Tuning a minibinder against a Microscilla marina STAS/SEC14 domain protein

The target is a STAS/SEC14 domain-containing protein from Microscilla marina, with the sequence MPPPVFGVFTGKNKHLISLQQPSNYSLLFHYLLITIMELYQNKFVKITYDQEARICIGNWTEETSTATADDFKEWNQRLVEKIEQYKPMGFLANTLNYKFIITPDLQEWSATNVFGRFAKAGVIRIALTVPEDFYSQVALEQFVDEYEGRRIKNRYFSDLGEAKTWLTSLH

The starting design is a 75-residue minibinder of three helices: MSEKERLQILLVFQLYGMGIDFALDKEDDPEKTKKYIKVLKKIFKVFEDKNASDEEVKEANDKFAKLYKEVKLSQ

This is the structural model for those sequences.
């Protein structure tokens, strides 16, 4: 009997893509770095903007478990200011590590002070990335039908790549 | 993580999505948004009550699932 195929499970390298990046394009790398902008950061969130994709990205941290209502309002006010300034077509909420409990009073505040302003700024899609073990629950209860008159569509994902693909699929 | 903590985190993700829907409803039908917020407040009192029984928590979760579907279908 021949032995099993050697090396079948040696694919633990992170990315051949990073080894294949066009390192001989220093001007290209400079241009790409300019198109990804850090807009704001504190211990709770990092907000970036992908100019080519026209997607604003929020990355929340586990420190949100220590946040207060005032912290919630602060990071959302910073976020909506950047949304109004850059007018992205889509927003990616990376909530993989998000721990802050949003109370009904804060939901009501957010409707007025955040998401209404997202819509007026021209945001048409919001993607949320959630841990895989939560994704099945939210996806199972999610309806697929898109209401054509709806100003913002939102979807859940467990994978950032899939979320970004969906956010850009209109173009 | 405990099951209660897991349910609370799951609730965070669902509430984030509802916040988007509430913003849309508020501009189109602010009285419907007020109605949804009132129902959500009653549900949240049960989730915040450390002494709530398992039956009370389950009933609140069922009401939340119903509210969530109504919000999504009304859009």
């Amino acid at each position: 009997m021949p032995p099993p195929v050697f090396g079948v499970f040696t694919g633990k390298n992170k990315h051949l893509i990073s080894l294949q990046q066009p390192s001989n394009y220093s001007l290209l790398f400079h241009y790409l770095l300019i198109t990804i902008m850090e807009l704001y950061q504190n211990k709770f969130v990092k907000i970036t903007y992908d100019q080519e994709a026209r997607i604003c990205i929020g990355n929340w941290t586990e420190e949100t478990s220590t946040a207060t209502a005032d912290d919630f309002k602060e990071w959302n006010q910073r976020l909506v200011e950047k949304i109004e300034q850059y007018k992205p077509m889509g927003f990616l909420a990376n909530t993989l590590n998000y721990k802050f409990i949003i109370t009904p009073d804060l939901q009501e505040w957010s409707a007025t002070n955040v998401f209404g302003r997202f819509a007026k700024a021209g945001v048409i899609r919001i993607a949320l990335t959630v841990p895989e073990d939560f994704y099945s629950q939210v996806a199972l209860e999610q309806f697929v039908d898109e209401y054509e008159g709806r100003r913002i569509k939102n979807r859940y994902f467990s994978d950032l790549g899939e979320a970004k693909t969906w956010l850009t699929s209109l173009h | 993580m405990s099951e209660k903590e897991r349910l609370q985190i799951l609730l965070v993700f669902q509430l984030y999505g509802m916040g988007i829907d509430f913003a849309l409803d508020k501009e189109d039908d602010p009285e419907k948004t007020k109605k949804y917020i009132k129902v959500l407040k009653k549900i949240f009192k049960v989730f915040e009550d450390k002494n709530a029984s398992d039956e009370e928590v389950k009933e609140a979760n069922d009401k939340f699932a119903k509210l969530y579907k109504e919000v999504k279908l009304s859009q």

The site combines a hydrophobic surface, including target A93, F115, I126, L128 and V130, with the loop around Y98 and I101 and the helix running from P104 through Q107 and A111. Binder helix 1 lies across it and reaches target F134 and Q137. Helix 2 sits against target P104, D105 and E108, while helix 3 meets E141 and F143. Every structure and binding effect here comes from computational prediction, and none is measured. Each mutant is compared with the baseline, the best design up to that point.

The first mutant, A23G, is predicted to impair binding. The methyl group of binder A23 rests against target A111 and F115, and with glycine the binder cannot be placed reliably. Losing that methyl and loosening the helix might both matter in this sequence, but there is no dependable structure to check.

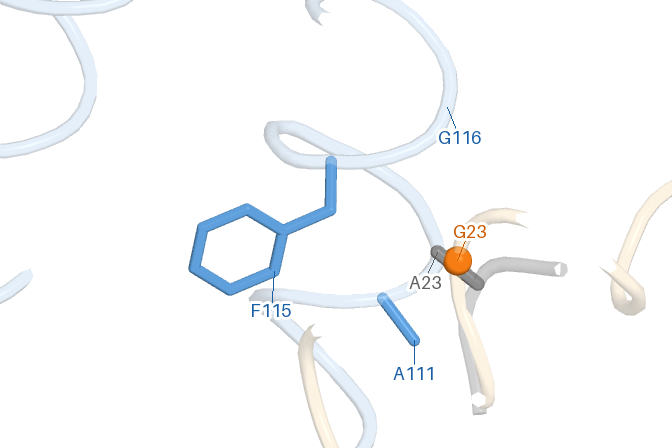
Binder A23G beside target A111, F115 and G116, with the old side chain in gray, the new one in orange and target residues in blue. These views use one predicted model apiece and draw its polar contacts as dashes; the description keeps to bonds found in a majority of the models.

K26H with L40F underperforms in silico. Binder K26 donates a hydrogen bond to target T112, whereas the shorter histidine finds no lasting partner. F40 touches target P104 just as the leucine does. The binder also shifts, so that V12, F13 and I20 part from target Y98, P131 and N154, respectively. The larger ring may be nudging it out of position, though either replacement could be responsible.

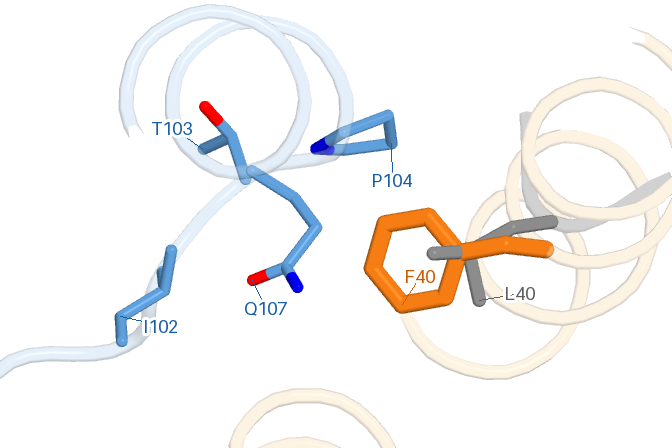
Binder L40F with target I102, T103, P104 and Q107.

The pair Y16K and E27S is strongly disfavored by the calculation. Binder Y16 lies among target A93, F115 and L128, and E27 forms a salt bridge with target R151. The mutant has no trustworthy bound arrangement. Putting a charged lysine into such oily surroundings is the likelier problem, but serine also removes the charge needed for the salt bridge.

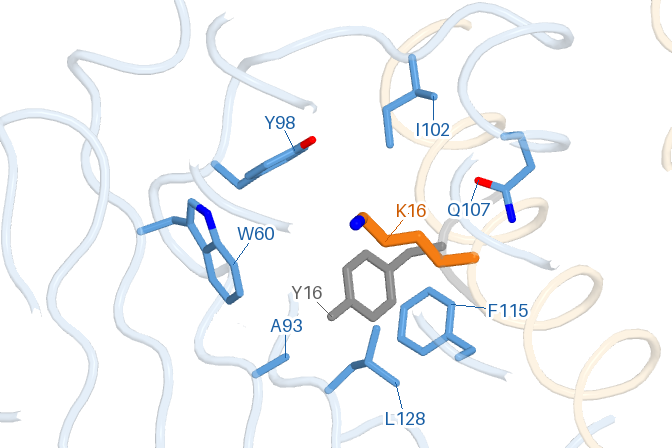
Binder Y16K among target W60, A93, Y98, I102, Q107, F115 and L128.

G19L together with Q75T is predicted to diminish binding. Binder G19 just grazes target Q107, A111 and F115, and Q75, at the end of the chain, leans on target R150. Where the mutant sits is uncertain. A glycine facing the target often lets a helix approach closely, so leucine may not fit, although its effect cannot be separated from that of shortening residue 75.

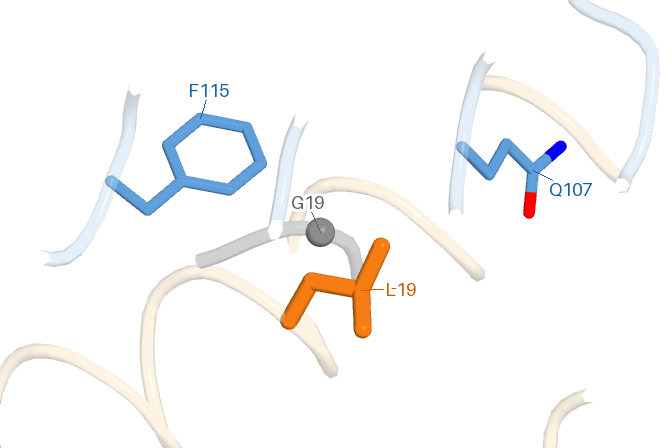
Binder G19L next to target Q107 and F115.

Combining E48P and K69R is predicted to impair binding severely. Binder E48 has no persistent partner on the target and K69 only brushes target E141, yet the modelled complex becomes unreliable. These contacts explain little. I suspect the fold: lysine to arginine is conservative, while proline removes a backbone hydrogen bond donor from helix 2.

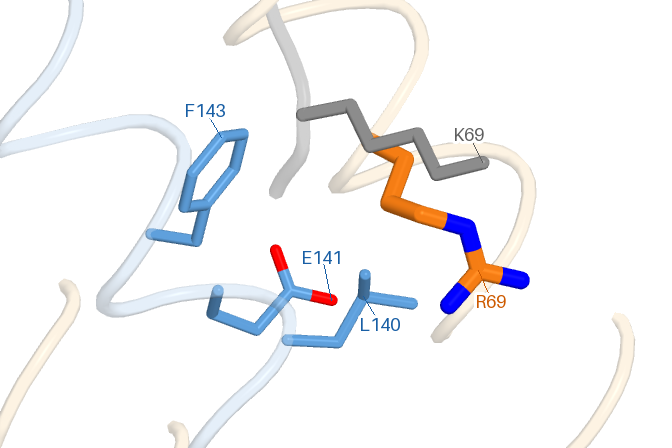
Binder K69R near target L140, E141 and F143.

The calculation disfavors F22R with K26Q. In the baseline, binder F22 makes glancing contact with target Q107 and A111, and K26 has its hydrogen bond to T112. The mutant is not docked with any certainty. Trading an aromatic ring for a charge could disturb this face of helix 1, and glutamine might not reproduce the lysine's contact, but neither is tested alone.

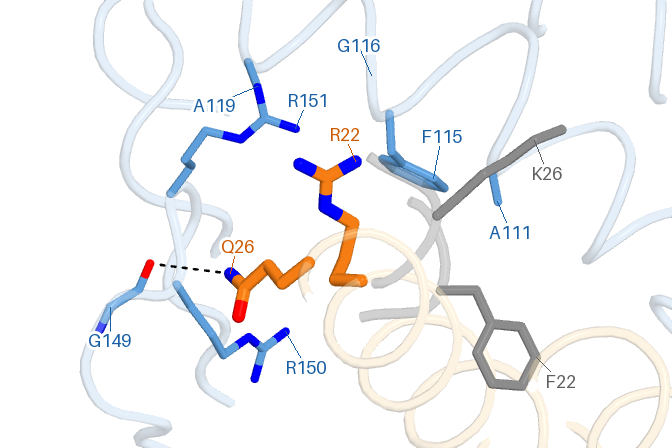
Binder F22R and K26Q with target A111, F115, G116, A119, G149, R150 and R151.

The Q8V and D21N mutant underperforms in silico. Binder Q8 is at the fringe of target I101, and D21 is paired with target R150. Again there is no firm placement to inspect. Asparagine keeps the shape of aspartate but cannot make the salt bridge, and branched valine suits a helix less well than glutamine, so both are plausible costs.

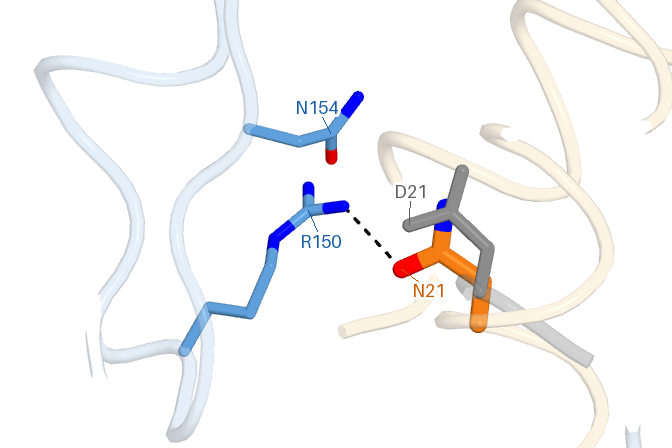
Binder D21N with target R150 and N154.

F13P with Y16F is predicted to improve binding and becomes the baseline. Binder F13 covers target T95, V130, P131 and F134. The smaller proline keeps V130 and F134, along with the backbone hydrogen bond to target Y156. F16 retains the tyrosine's contacts with target A93, F115 and L128 and adds W60, T95, Y98 and I102. My reading is that, without its hydroxyl and its bulky neighbor at 13, the ring settles further into a hydrophobic pocket, though the credit belongs to the pair.

The rest of the helix adjusts too. Binder R6 gains a hydrogen bond to target Q137, the G19 backbone gains one to Q107, and Q14 reaches F134. Meanwhile, binder R6 and I9 leave target F134, and V12 leaves I101.

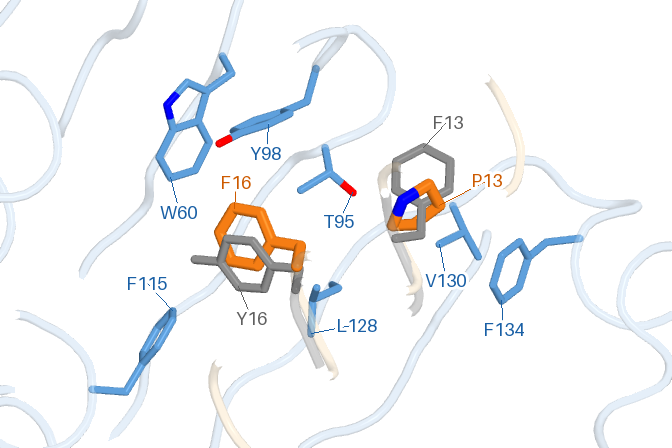
Binder Y16F and F13P with target W60, T95, Y98, F115, L128, V130 and F134.

On this new baseline, V12W plus M18T is predicted to diminish binding sharply. Binder V12 touches target Y98, and tryptophan extends to T95 and I102 as well. T18 makes a hydrogen bond to target Q107, which methionine only skims, and binder L40 also reaches Q107. But binder F16 loses target W60 and Y98, and Q14 loses V138. The indole seems to compete for the pocket that F16 occupies, so its added contacts may come at the expense of more valuable ones.

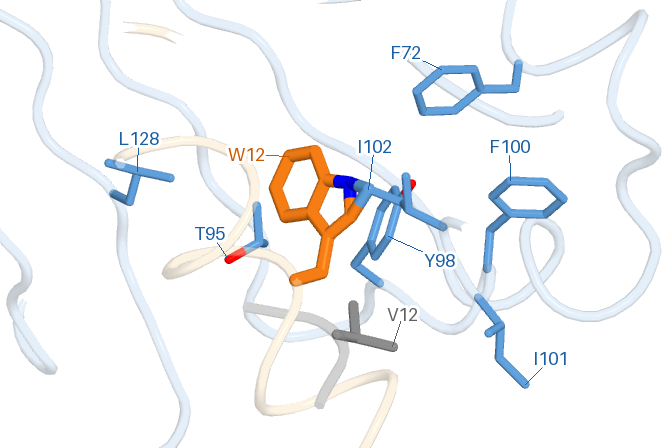
Binder V12W with target F72, T95, Y98, F100, I101, I102 and L128.

Y68N with K69L leaves predicted binding essentially unchanged, and the baseline stays. Binder Y68 now lies against target L140 and Y156 and hydrogen bonds to the latter, while asparagine bonds to E141 instead. Position 69 swaps a faint contact with target L140 for one with V144. Binder D21 and K72 lose their hydrogen bonds to target N154, with D21 nearing the like-charged D145 and K72 moving to E141, and L24 leaves target I152. So much rearrangement to so little effect suggests that this edge of the interface is adaptable.

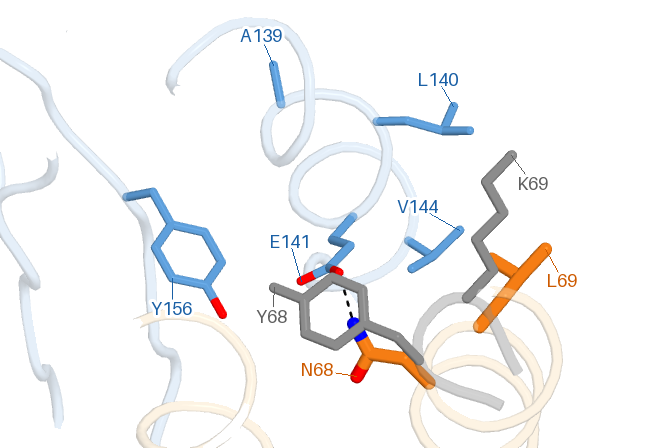
Binder Y68N and K69L with target A139, L140, E141, V144 and Y156.

L10K alone is about neutral in the calculation and is not kept. Binder L10 rests on target F134 and Q137, but lysine hardly engages them, and the hydrogen bond from binder R6 to Q137 disappears. The position is probably exposed enough to accommodate a charge.

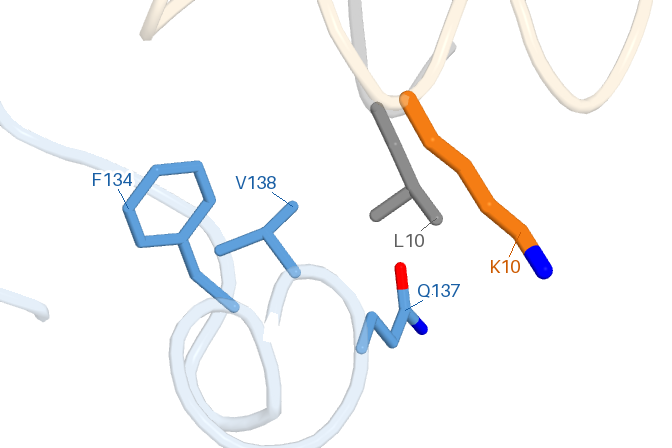
Binder L10K beside target F134, Q137 and V138.

A23G, now made alongside P13 and F16, is predicted to boost binding and joins the baseline. Where alanine presses on target A111 and F115, glycine has only light contact with them and with G116. The gains are nearby: binder K26 settles against target A111 and T112, and E27 forms a salt bridge with K120, while L24 lets go of R151. This very replacement is disfavored in the starting design. Presumably, once P13 and F16 have reseated the helix, removing the methyl lets its far end lie more comfortably. A replacement rejected in one background can be worth revisiting in another.

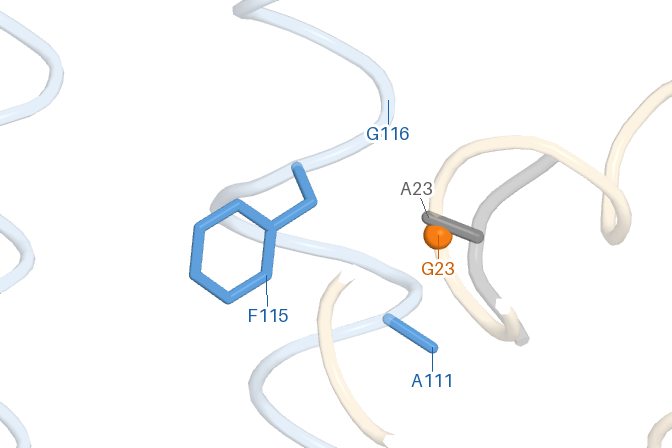
Binder A23G with target A111, F115 and G116.

The M18L and K26L mutant performs about as well as the baseline in silico and is set aside. Leucine at 18 remains marginal to target Q107, and leucine at 26 lies against A111 and T112 as lysine does. In this background, the hydrocarbon part of K26 appears to matter more than its charge.

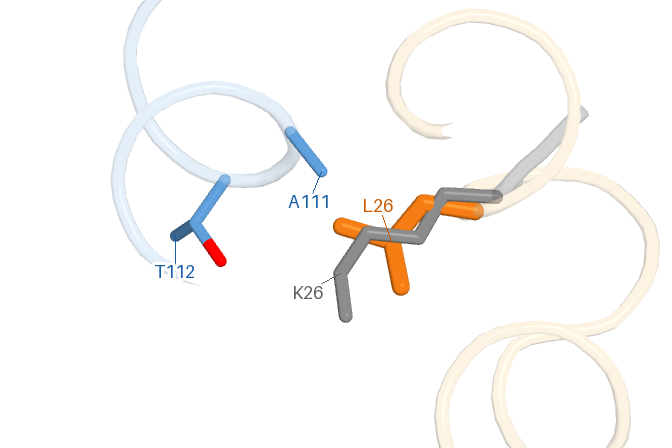
Binder K26L against target A111 and T112.

L10F with V39K is favored by the calculation, and both replacements are carried forward. In the current baseline, binder L10 contacts just target Q137, whereas phenylalanine spans D133, F134 and Q137. Neither valine nor lysine at 39 holds a contact with the target. A broad ring covering an exposed patch is the more visible explanation, and it fits with lysine at 10 bringing no gain, but an indirect contribution from K39 remains possible.

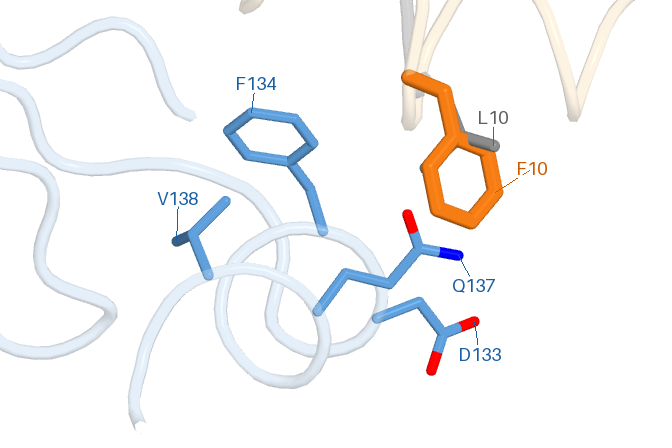
Binder L10F with target D133, F134, Q137 and V138.

Q8E with V12F falls far below this baseline in silico. Binder Q8 lies along target K99 and V12 against Y98, and the mutant's position cannot be established. Glutamate might seem a good partner for K99, but the pair shows no such benefit. As with tryptophan, a large ring at 12 may crowd F16, although neither aromatic is tested by itself.

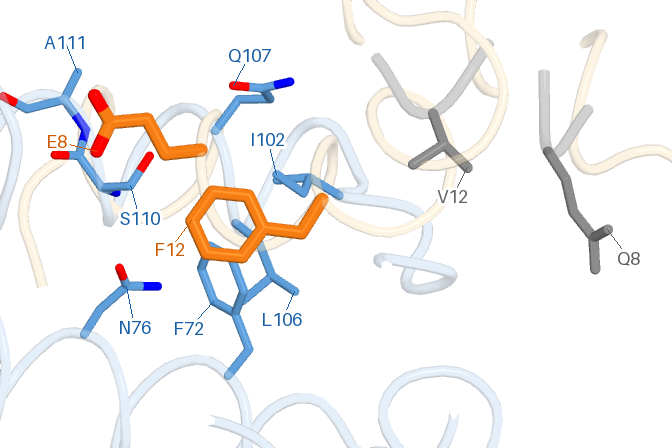
Binder V12F and Q8E, overlaid on the baseline's pose, with target F72, N76, I102, L106, Q107, S110 and A111.

Q8M with P13D is predicted to impair binding greatly. The baseline has binder Q8 against target K99, and P13 against V130 and F134 with its backbone bonded to Y156. No credible complex emerges for the mutant. Aspartate would bring a charge to a nonpolar spot that accepts phenylalanine or proline, which seems the likelier cause, but methionine at 8 may contribute.

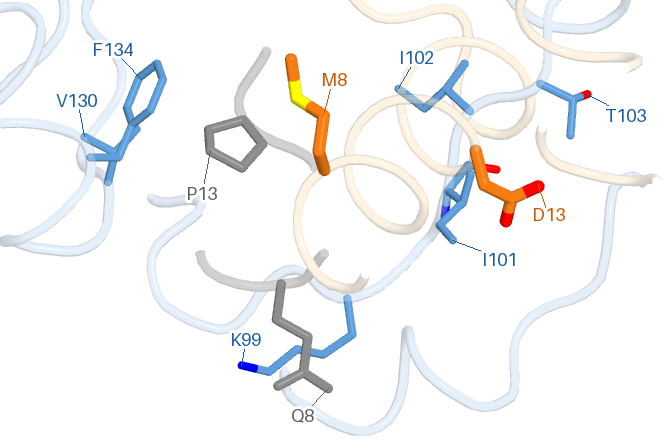
Binder P13D and Q8M, overlaid on the baseline's pose, with target K99, I101, I102, T103, V130 and F134.

The best design overall carries L10F, F13P, Y16F, A23G and V39K. It far outperforms the start in silico, and its interface is predicted with confidence. Its sequence is MSEKERLQIFLVPQLFGMGIDFGLDKEDDPEKTKKYIKKLKKIFKVFEDKNASDEEVKEANDKFAKLYKEVKLSQ

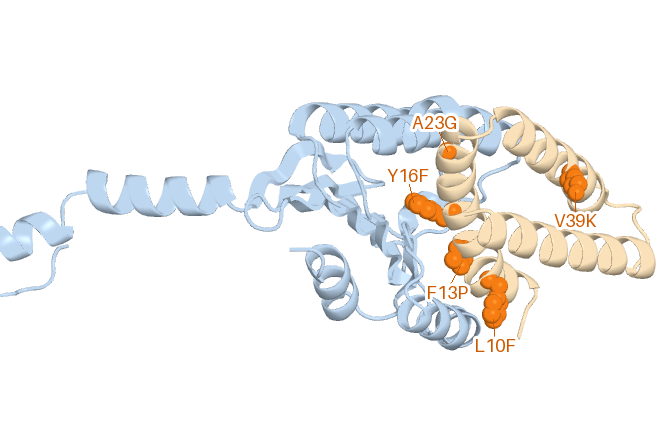
The final complex, with the target in pale blue, the binder in pale orange and the side chains that differ from the start as orange spheres.

For this target, the predictions favor an interface built around binder helix 1. Phenylalanine at 16 fills the pocket of target W60, A93, T95, Y98, I102 and L128, and I20 extends the hydrophobic contact over F115 and I126. The preferred neighbors are compact: valine at 12 against target Y98, and proline at 13 against V130 and F134. An aromatic ring at 10 suits target D133, F134 and Q137. Glycine is favored at 19, where the backbone bonds to target Q107, and at 23 once P13 and F16 are present. Position 26 takes lysine or leucine against target A111 and T112.

Around this core, binder L40 and F44 cover target P104, while E27 pairs with target K120 and K41 with D105 and E108. The hydrogen bonds from binder D21, Y68 and K72 to target N154 and Y156 look more negotiable. With the caveat that each is tried only in a pair, the calculations argue against a charge at 13 or 16, bulk at 12 or 19, and proline at 48 in helix 2.